# Mutating a nanobody against a PqqD family protein

A tyrosine, with a ring to pack against and a hydroxyl for hydrogen bonding, stands out among the strands of the target, a PqqD family protein from Priestia megaterium.

Target sequence: MNFQTSQNVVFTETDGEAVVLDIESGIYFGLDEVGVDIWKLIEQHGSSDKVKKNMLKMYDVQEEVLEVQLHTFLESLLEKGLITSV

Starting nanobody (VHH): QVQLVESGGGLVQAGGSLRLSCAVSGRTSSLAAVGWFRQAPGKEREFVAGIVLLGGFTYVADSAKGRFTISRDNAKNSVYLQMDSLKPEDTALYYCAAQDLDGVRSISDPREEYYWGQGTQVTVSS

The predicted pose of the binder on its target:
């Protein structure tokens, strides 16, 4: 699965927390430290497989647990238009 | 838990200006956004402008772009709406609204969960 962040999204980060805002729709989403890592990996790689592989290197987590949580997170971003599939 | 007090409303002639203030107090550490909505008699509450507190990004409704500016004073825990070039159709009760960060939110959808102020009347005469 390949994604890109929406061109209308602004991202701001302070002390490991962040918010993304779509300036066209007014939809925004708060990110904790894990969410920030996922967002930056989407920007860098655009591939859910590569995001997962990098997350497994960064965190001590079971692959099956990460797959579910990553899928849920990405679906939420897609539904609200903060990322798009390519 | 969160209290919002609006002020600065009043009667003004068309073409005039007003500045609305929203003083935000209480448990404010969880707030993600503060904004302004308005409601004219017989109409639904509609979004005017909002500001995302982290980073200070603003979002302004199409009907208000170029005329209204939202800003924040962190030291006073206050959010302002500067309204310029006012028109009779801007006549409404203006509400300050605040949102907690909880999943994915819309800053502009009046159906979202907000803390609401009591409102301040703005009346624009022709």
């Amino acid at each position: 699965m390949n994604f890109q962040t929406s061109q209308n999204v602004v991202f701001t980060e302070t002390d490991g927390e962040a918010v993304v805002l779509d300036i066209e729709s007014g939809i925004y989403f708060g990110l904790d430290e894990v969410g920030v890592d996922i967002w930056k990996l989407i920007e860098q790689h655009g591939s859910s497989d590569k995001v997962k592989k990098n997350m497994l290197k960064m965190y001590d987590v079971q692959e099956e647990v990460l797959e579910v949580q990553l899928h849920t997170f990405l679906e939420s971003l897609l539904e609200k238009g903060l990322i798009t599939s390519v | 838990q969160v209290q919002l007090v609006e002020s600065g409303g009043g009667l003004v002639q068309a073409g005039g200006s007003l500045r609305l203030s929203c003083a935000v107090s209480g448990r404010t550490s969880s707030l993600a956004a503060v904004g302004w909505f308005r409601q004219a008699p017989g109409k639904e509450r509609e979004f005017v402008a909002g500001i995302v507190l982290l980073g200070g990004f603003t979002y302004v409704a199409d009907s208000a772009k170029g005329r209204f500016t939202i800003s924040r004073d962190n030291a006073k825990n206050s959010v302002y709406l500067q309204m310029d070039s006012l028109k009779p159709e801007d006549t409404a009760l203006y509400y300050c609204a605040a949102q907690d960060l909880d999943g994915v939110r819309s800053i502009s959808d009046p159906r979202e969960e907000y803390y609401w102020g009591q409102g301040t009347q703005v009346t624009v005469s022709s």

All structures and outcomes were computed, and none was checked by experiment. Numbering is sequential along each chain and follows no antibody scheme.

## Trial 1: L54V

L54V, in CDR2, was a probable wash for binding. Neither version could be placed reliably on the target, so there were no contacts to compare. The starting nanobody remained the working design.

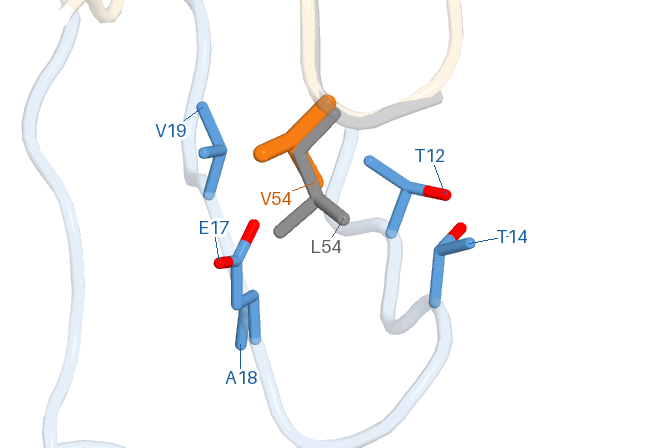
L54V with target T12, T14, E17, A18 and V19 (old side chain gray, new orange, target blue). Each close-up shows one of several predicted models, with close polar atoms joined by dashes; the discussion ignores those that don't recur across predictions.

## Trial 2: V104D and R105K

According to the prediction, the variant with V104D and R105K bound worse than the working design. These CDR3 mutations added an acid and exchanged one base for another. With no dependable pose, the cause was unclear, and both were dropped.

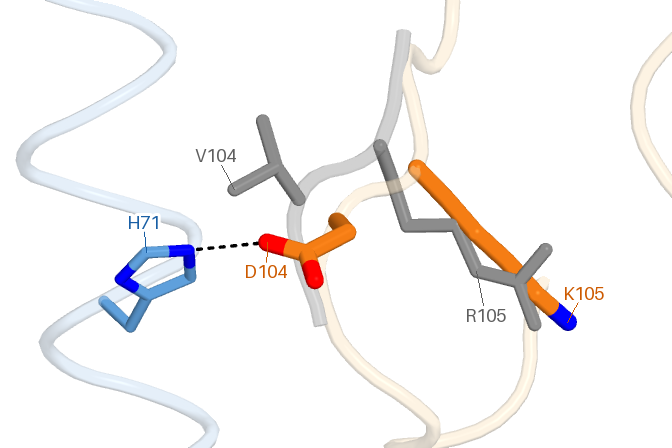
V104D and R105K with target H71, the old binder overlaid on the new pose.

## Trial 3: P110E

The computed outcome of P110E, in CDR3, was no change. Trading a rigid ring for a flexible acid left the docking uncertain, and proline stayed.

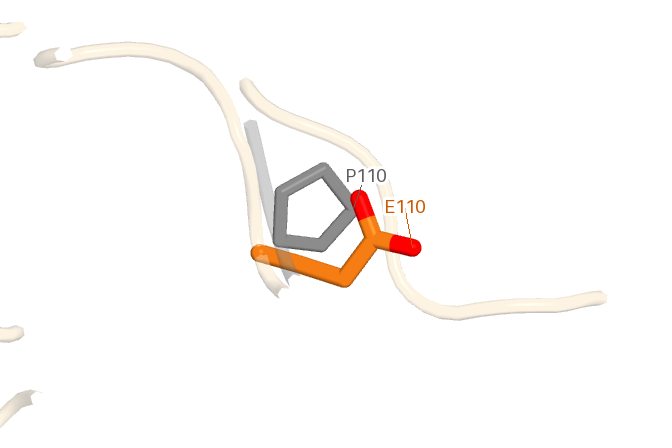
P110E, with no target residue near enough to draw.

## Trial 4: A32G

The binder with A32G was expected to bind more tightly than the working design. Removing this CDR1 methyl group gave the first credible pose, with the glycine just grazing target Y28. The tyrosine may have needed the room. A32G was kept.

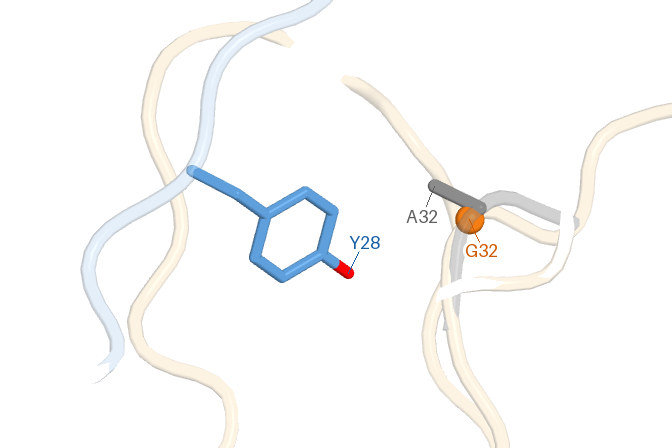
A32G with target Y28.

## Trial 5: Y59F and Y114W

With Y59F and Y114W, the modelled interaction was favored, and both were carried forward. In CDR2, Y59 had lain against target I23, E24, S25 and G26, hydrogen-bonding to the E24 backbone. F59 gave up that bond and settled on target L21, I23 and G26, a greasier patch that plausibly suited a ring without a hydroxyl.

In CDR3, L101 gained packing on target V19, while I107 lost its packing on target Y28. Neither residue at binder position 114 touched the target consistently, but the two mutations' effects could not be separated.

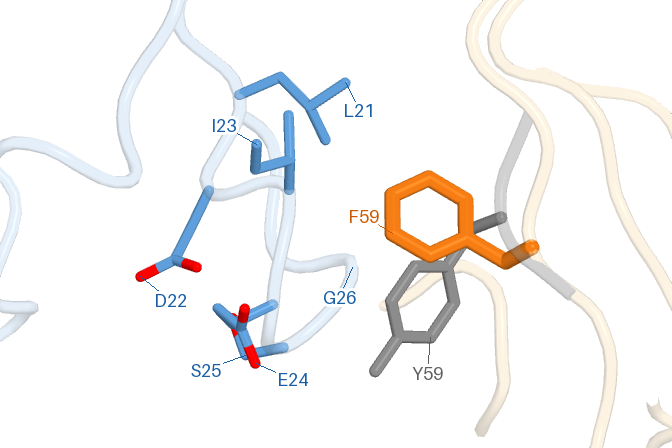
Y59F with target L21 through G26.

## Trial 6: R105T

For predicted binding, R105T was neutral. Both CDR3 residues leaned on target Y28 and made a backbone-to-backbone hydrogen bond with it, a bond that requires no particular side chain. Arginine stayed.

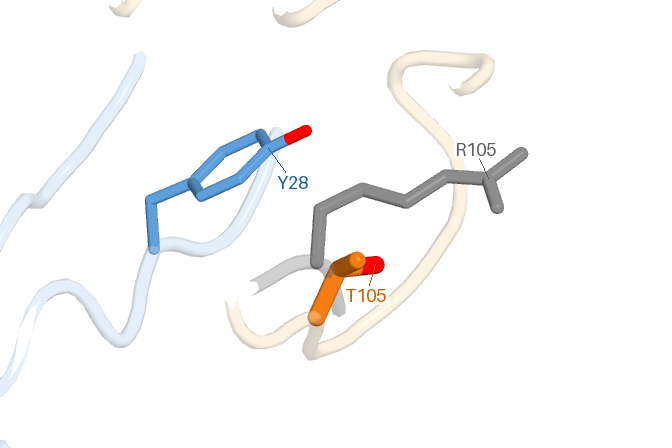
R105T with target Y28.

## Trial 7: V104A

V104A was a probable improvement and joined the working design. Like valine, this CDR3 alanine rested on target F29, in a strand, and K80, in a helix. With the partners unchanged, one inference was that less bulk fitted this spot more comfortably.

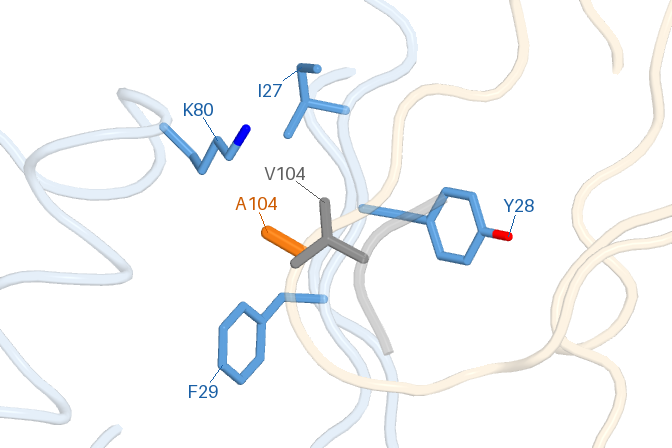
V104A with target I27, Y28, F29 and K80.

## Trial 8: G32A and A104V

The variant with G32A and A104V was predicted to bind worse than the working design. Binder A32 pressed on target Y28, and binder Q99 lost its packing there. The restored valine reached target S76 as well as F29 and K80. Crowding at either position could have been responsible, and both reversions were discarded.

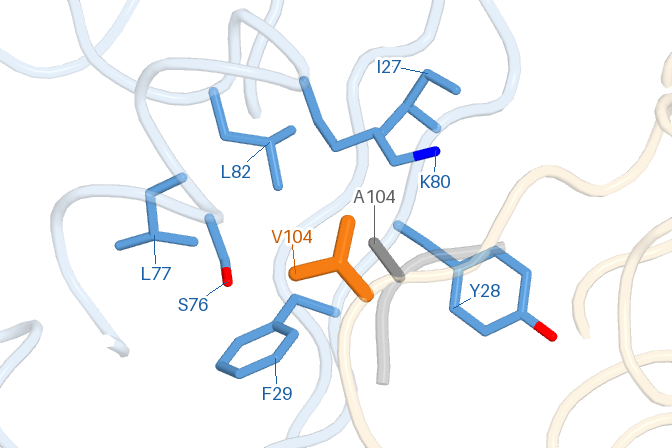
A104V with target residues including F29, S76 and K80.

## Trial 9: F59Y and A104P

The modelled outcome of F59Y with A104P was a loss, so neither was kept. Both positions retained their partners, although binder L54 lost contact with target T12. A hydroxyl beside target L21 and I23 may have been costly, or proline may have strained CDR3; the contacts did not settle which.

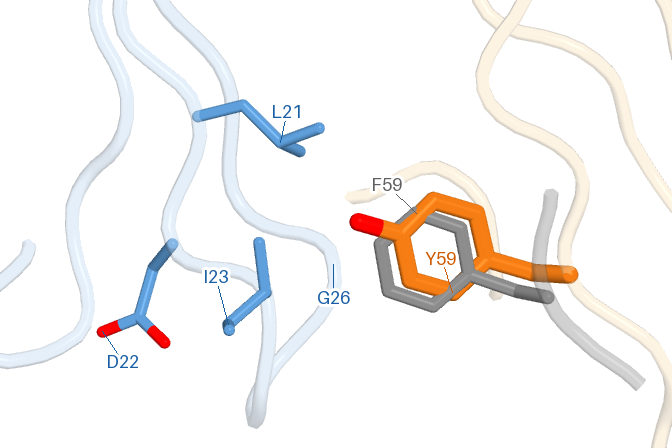
F59Y with target L21, D22, I23 and G26.

## Trial 10: G103Y

The binder with G103Y was expected to bind less tightly than the working design. This CDR3 glycine had only brushed target Y28, F29 and G30. Tyrosine packed against target F29 and S76 and hydrogen-bonded to S76, so a shortage of contacts was no explanation. The loop may have needed the backbone freedom of glycine, which was retained.

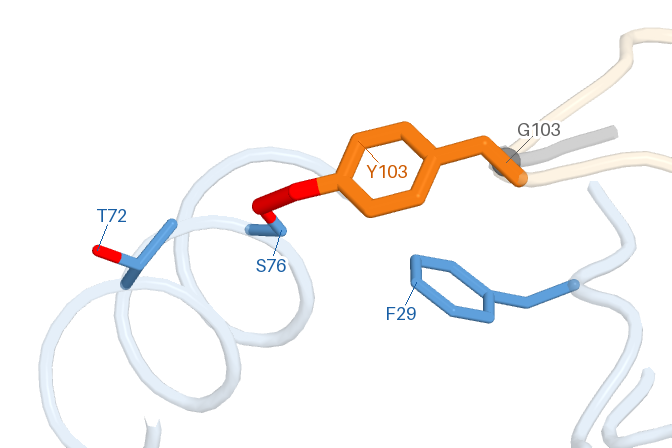
G103Y with target F29, T72 and S76.

## Trial 11: V52I

With V52I, the predicted interaction was unaffected. The CDR2 valine sat against target L21, and isoleucine extended to target Y28 as well. The extra reach brought no evident benefit, so valine stayed.

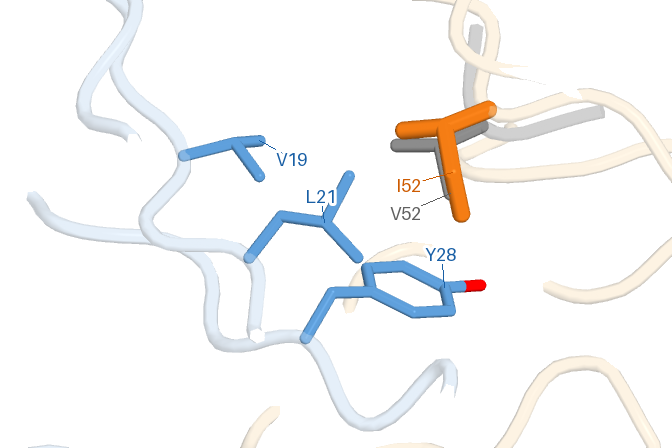
V52I with target V19, L21 and Y28.

## Trial 12: L54V

For computed binding, L54V was now beneficial, and it was adopted. Leucine and valine both met target T12, E17, A18 and V19, leaving the gain unexplained by contacts. A side chain branched nearer the backbone may have sat better on these strands. In trial 1, the same mutation perhaps had no settled interface to improve.

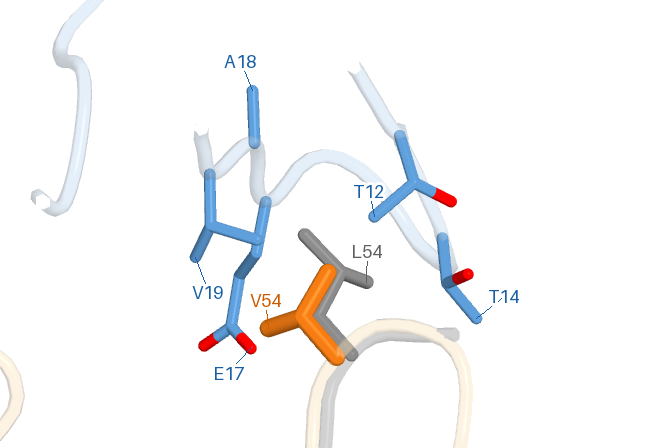
L54V with target T12, T14, E17, A18 and V19.

## Trial 13: S29R and A104G

S29R with A104G was a probable improvement, and both entered the working design. In CDR1, S29 had skimmed target E17, whereas arginine found no lasting partner. At binder position 104, packing on target F29 and K80 gave way to glancing contact with those residues and Y28. Binder L101 also lost its packing on target V19.

The gain thus came with less contact. It matched the earlier benefit of shrinking residue 104, but arginine's charge could also have helped near an acidic target.

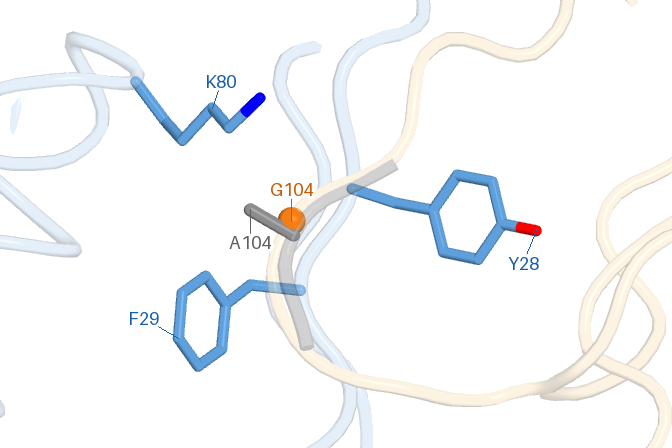
A104G with target Y28, F29 and K80.

## Trial 14: F57V

According to the prediction, the F57V variant bound about as well as the working design. The CDR2 phenylalanine spanned target V10, L21 and I23, while valine reached only L21, suggesting that the outer contacts were dispensable. Phenylalanine stayed.

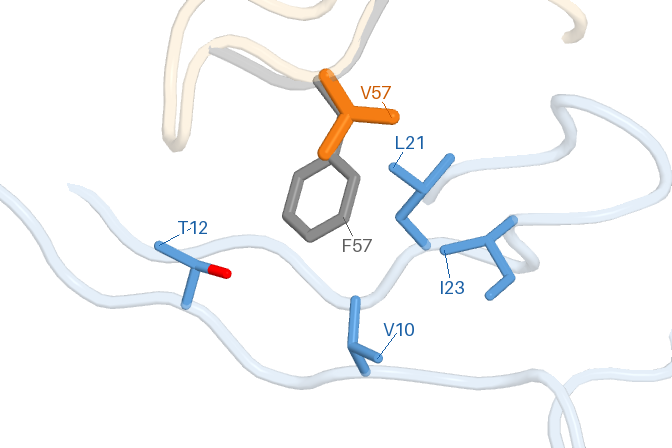
F57V with target V10, T12, L21 and I23.

## Trial 15: G32A

The computed outcome of G32A alone was a loss. Alanine again bore on target Y28, and this time binder L101 lost its packing on that tyrosine. A new hydrogen bond from binder S30 to target E17 did not compensate. The methyl group probably disturbed how the loops fitted around the ring, so glycine remained.

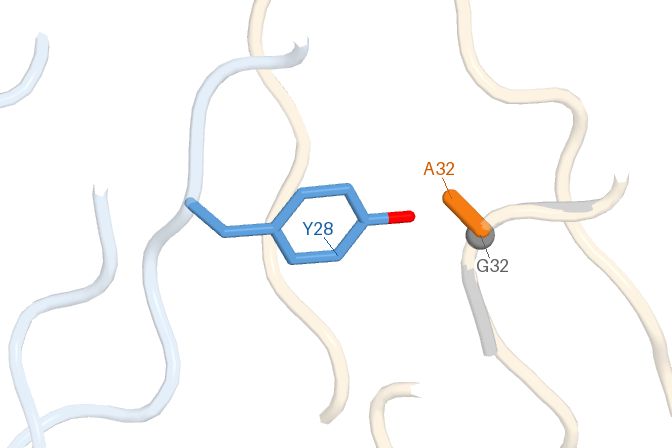
G32A with target Y28.

## Trial 16: R105F

The binder with R105F was expected to bind about as tightly as the working design. Like arginine and threonine, phenylalanine kept the backbone hydrogen bond and packing with target Y28. Binder L101 again came off Y28, suggesting that this alone had not caused the loss in trial 15. R105F was not adopted.

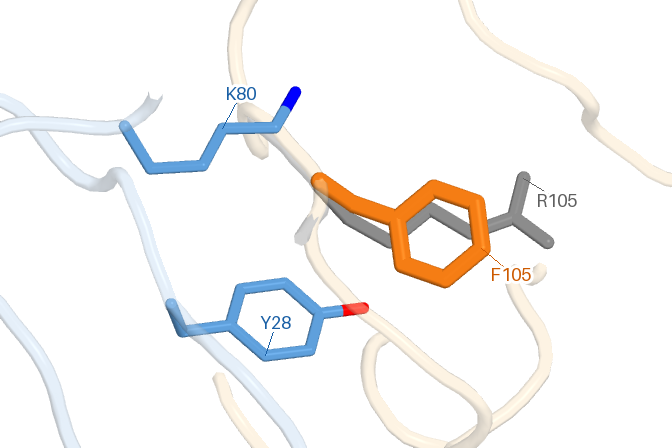
R105F with target Y28 and K80.

## Trial 17: G104S

With G104S, the modelled interaction was disfavored. Serine restored packing on target F29 and K80, where glycine had made only light contact. Even this small side chain may have crowded the site or buried an unpaired hydroxyl. Glycine was kept.

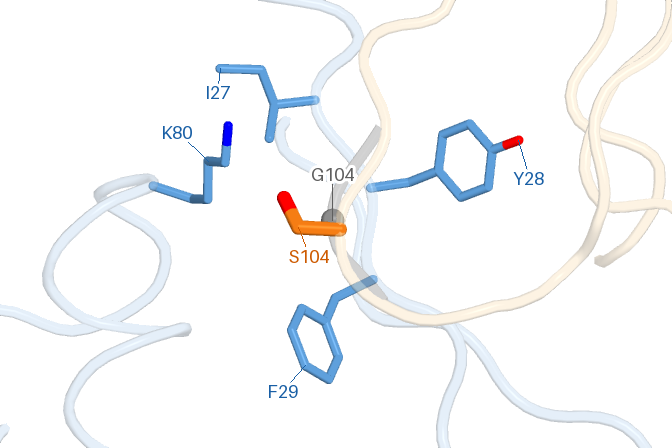
G104S with target I27, Y28, F29 and K80.

## Trial 18: V54I

For predicted binding, V54I was neutral, and valine stayed. Both residues lay against target T12, E17 and V19. Isoleucine is as large as leucine but branches at the β-carbon like valine, so shape seemed to matter more than size here.

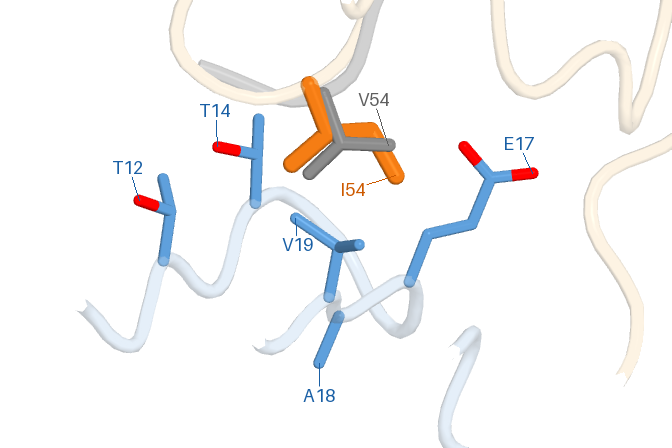
V54I with target T12, T14, E17, A18 and V19.

## The final design

The best design came from trial 13 and differed from the start by S29R, A32G, L54V, Y59F, V104G and Y114W. It was predicted to bind far better than the starting nanobody, with a confidently modelled interface.

Final sequence: QVQLVESGGGLVQAGGSLRLSCAVSGRTRSLGAVGWFRQAPGKEREFVAGIVLVGGFTFVADSAKGRFTISRDNAKNSVYLQMDSLKPEDTALYYCAAQDLDGGRSISDPREEWYWGQGTQVTVSS

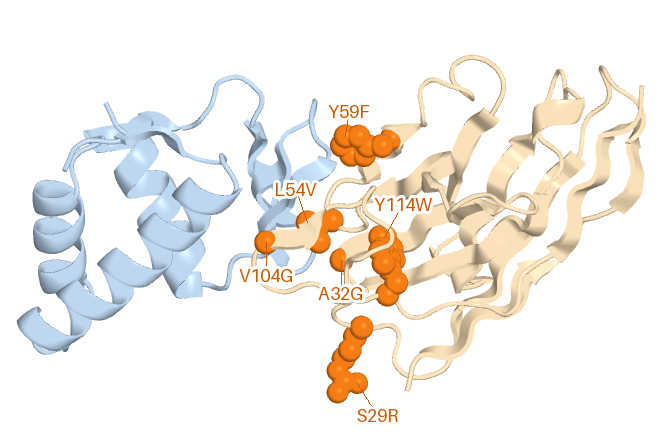
The final complex, with the target pale blue, the binder pale orange and side chains that differ from the start as orange spheres.

## What this target wants from a binder

The predictions favored a CDR3 that paired with a target strand through its backbone: binder D102 with target G30, R105 with Y28, and I107 with G26. Target Y28 was the hub, also receiving hydrogen bonds from binder Q99 and the A33 backbone, and packing from binder L101. Binder position 105 accepted arginine, threonine or phenylalanine alike.

In CDR2, the predictions favored hydrophobic cover for the patch around target L21, supplied by V52, F57 and F59, with some latitude in size at 52 and 57. A β-branched valine or isoleucine did best at 54, against target T12, E17 and V19.

The favored design had glycine at binder positions 32, 103 and 104, beside target Y28 and F29. Added bulk there was the thing to avoid, since it weakened predicted binding even when it made new contacts.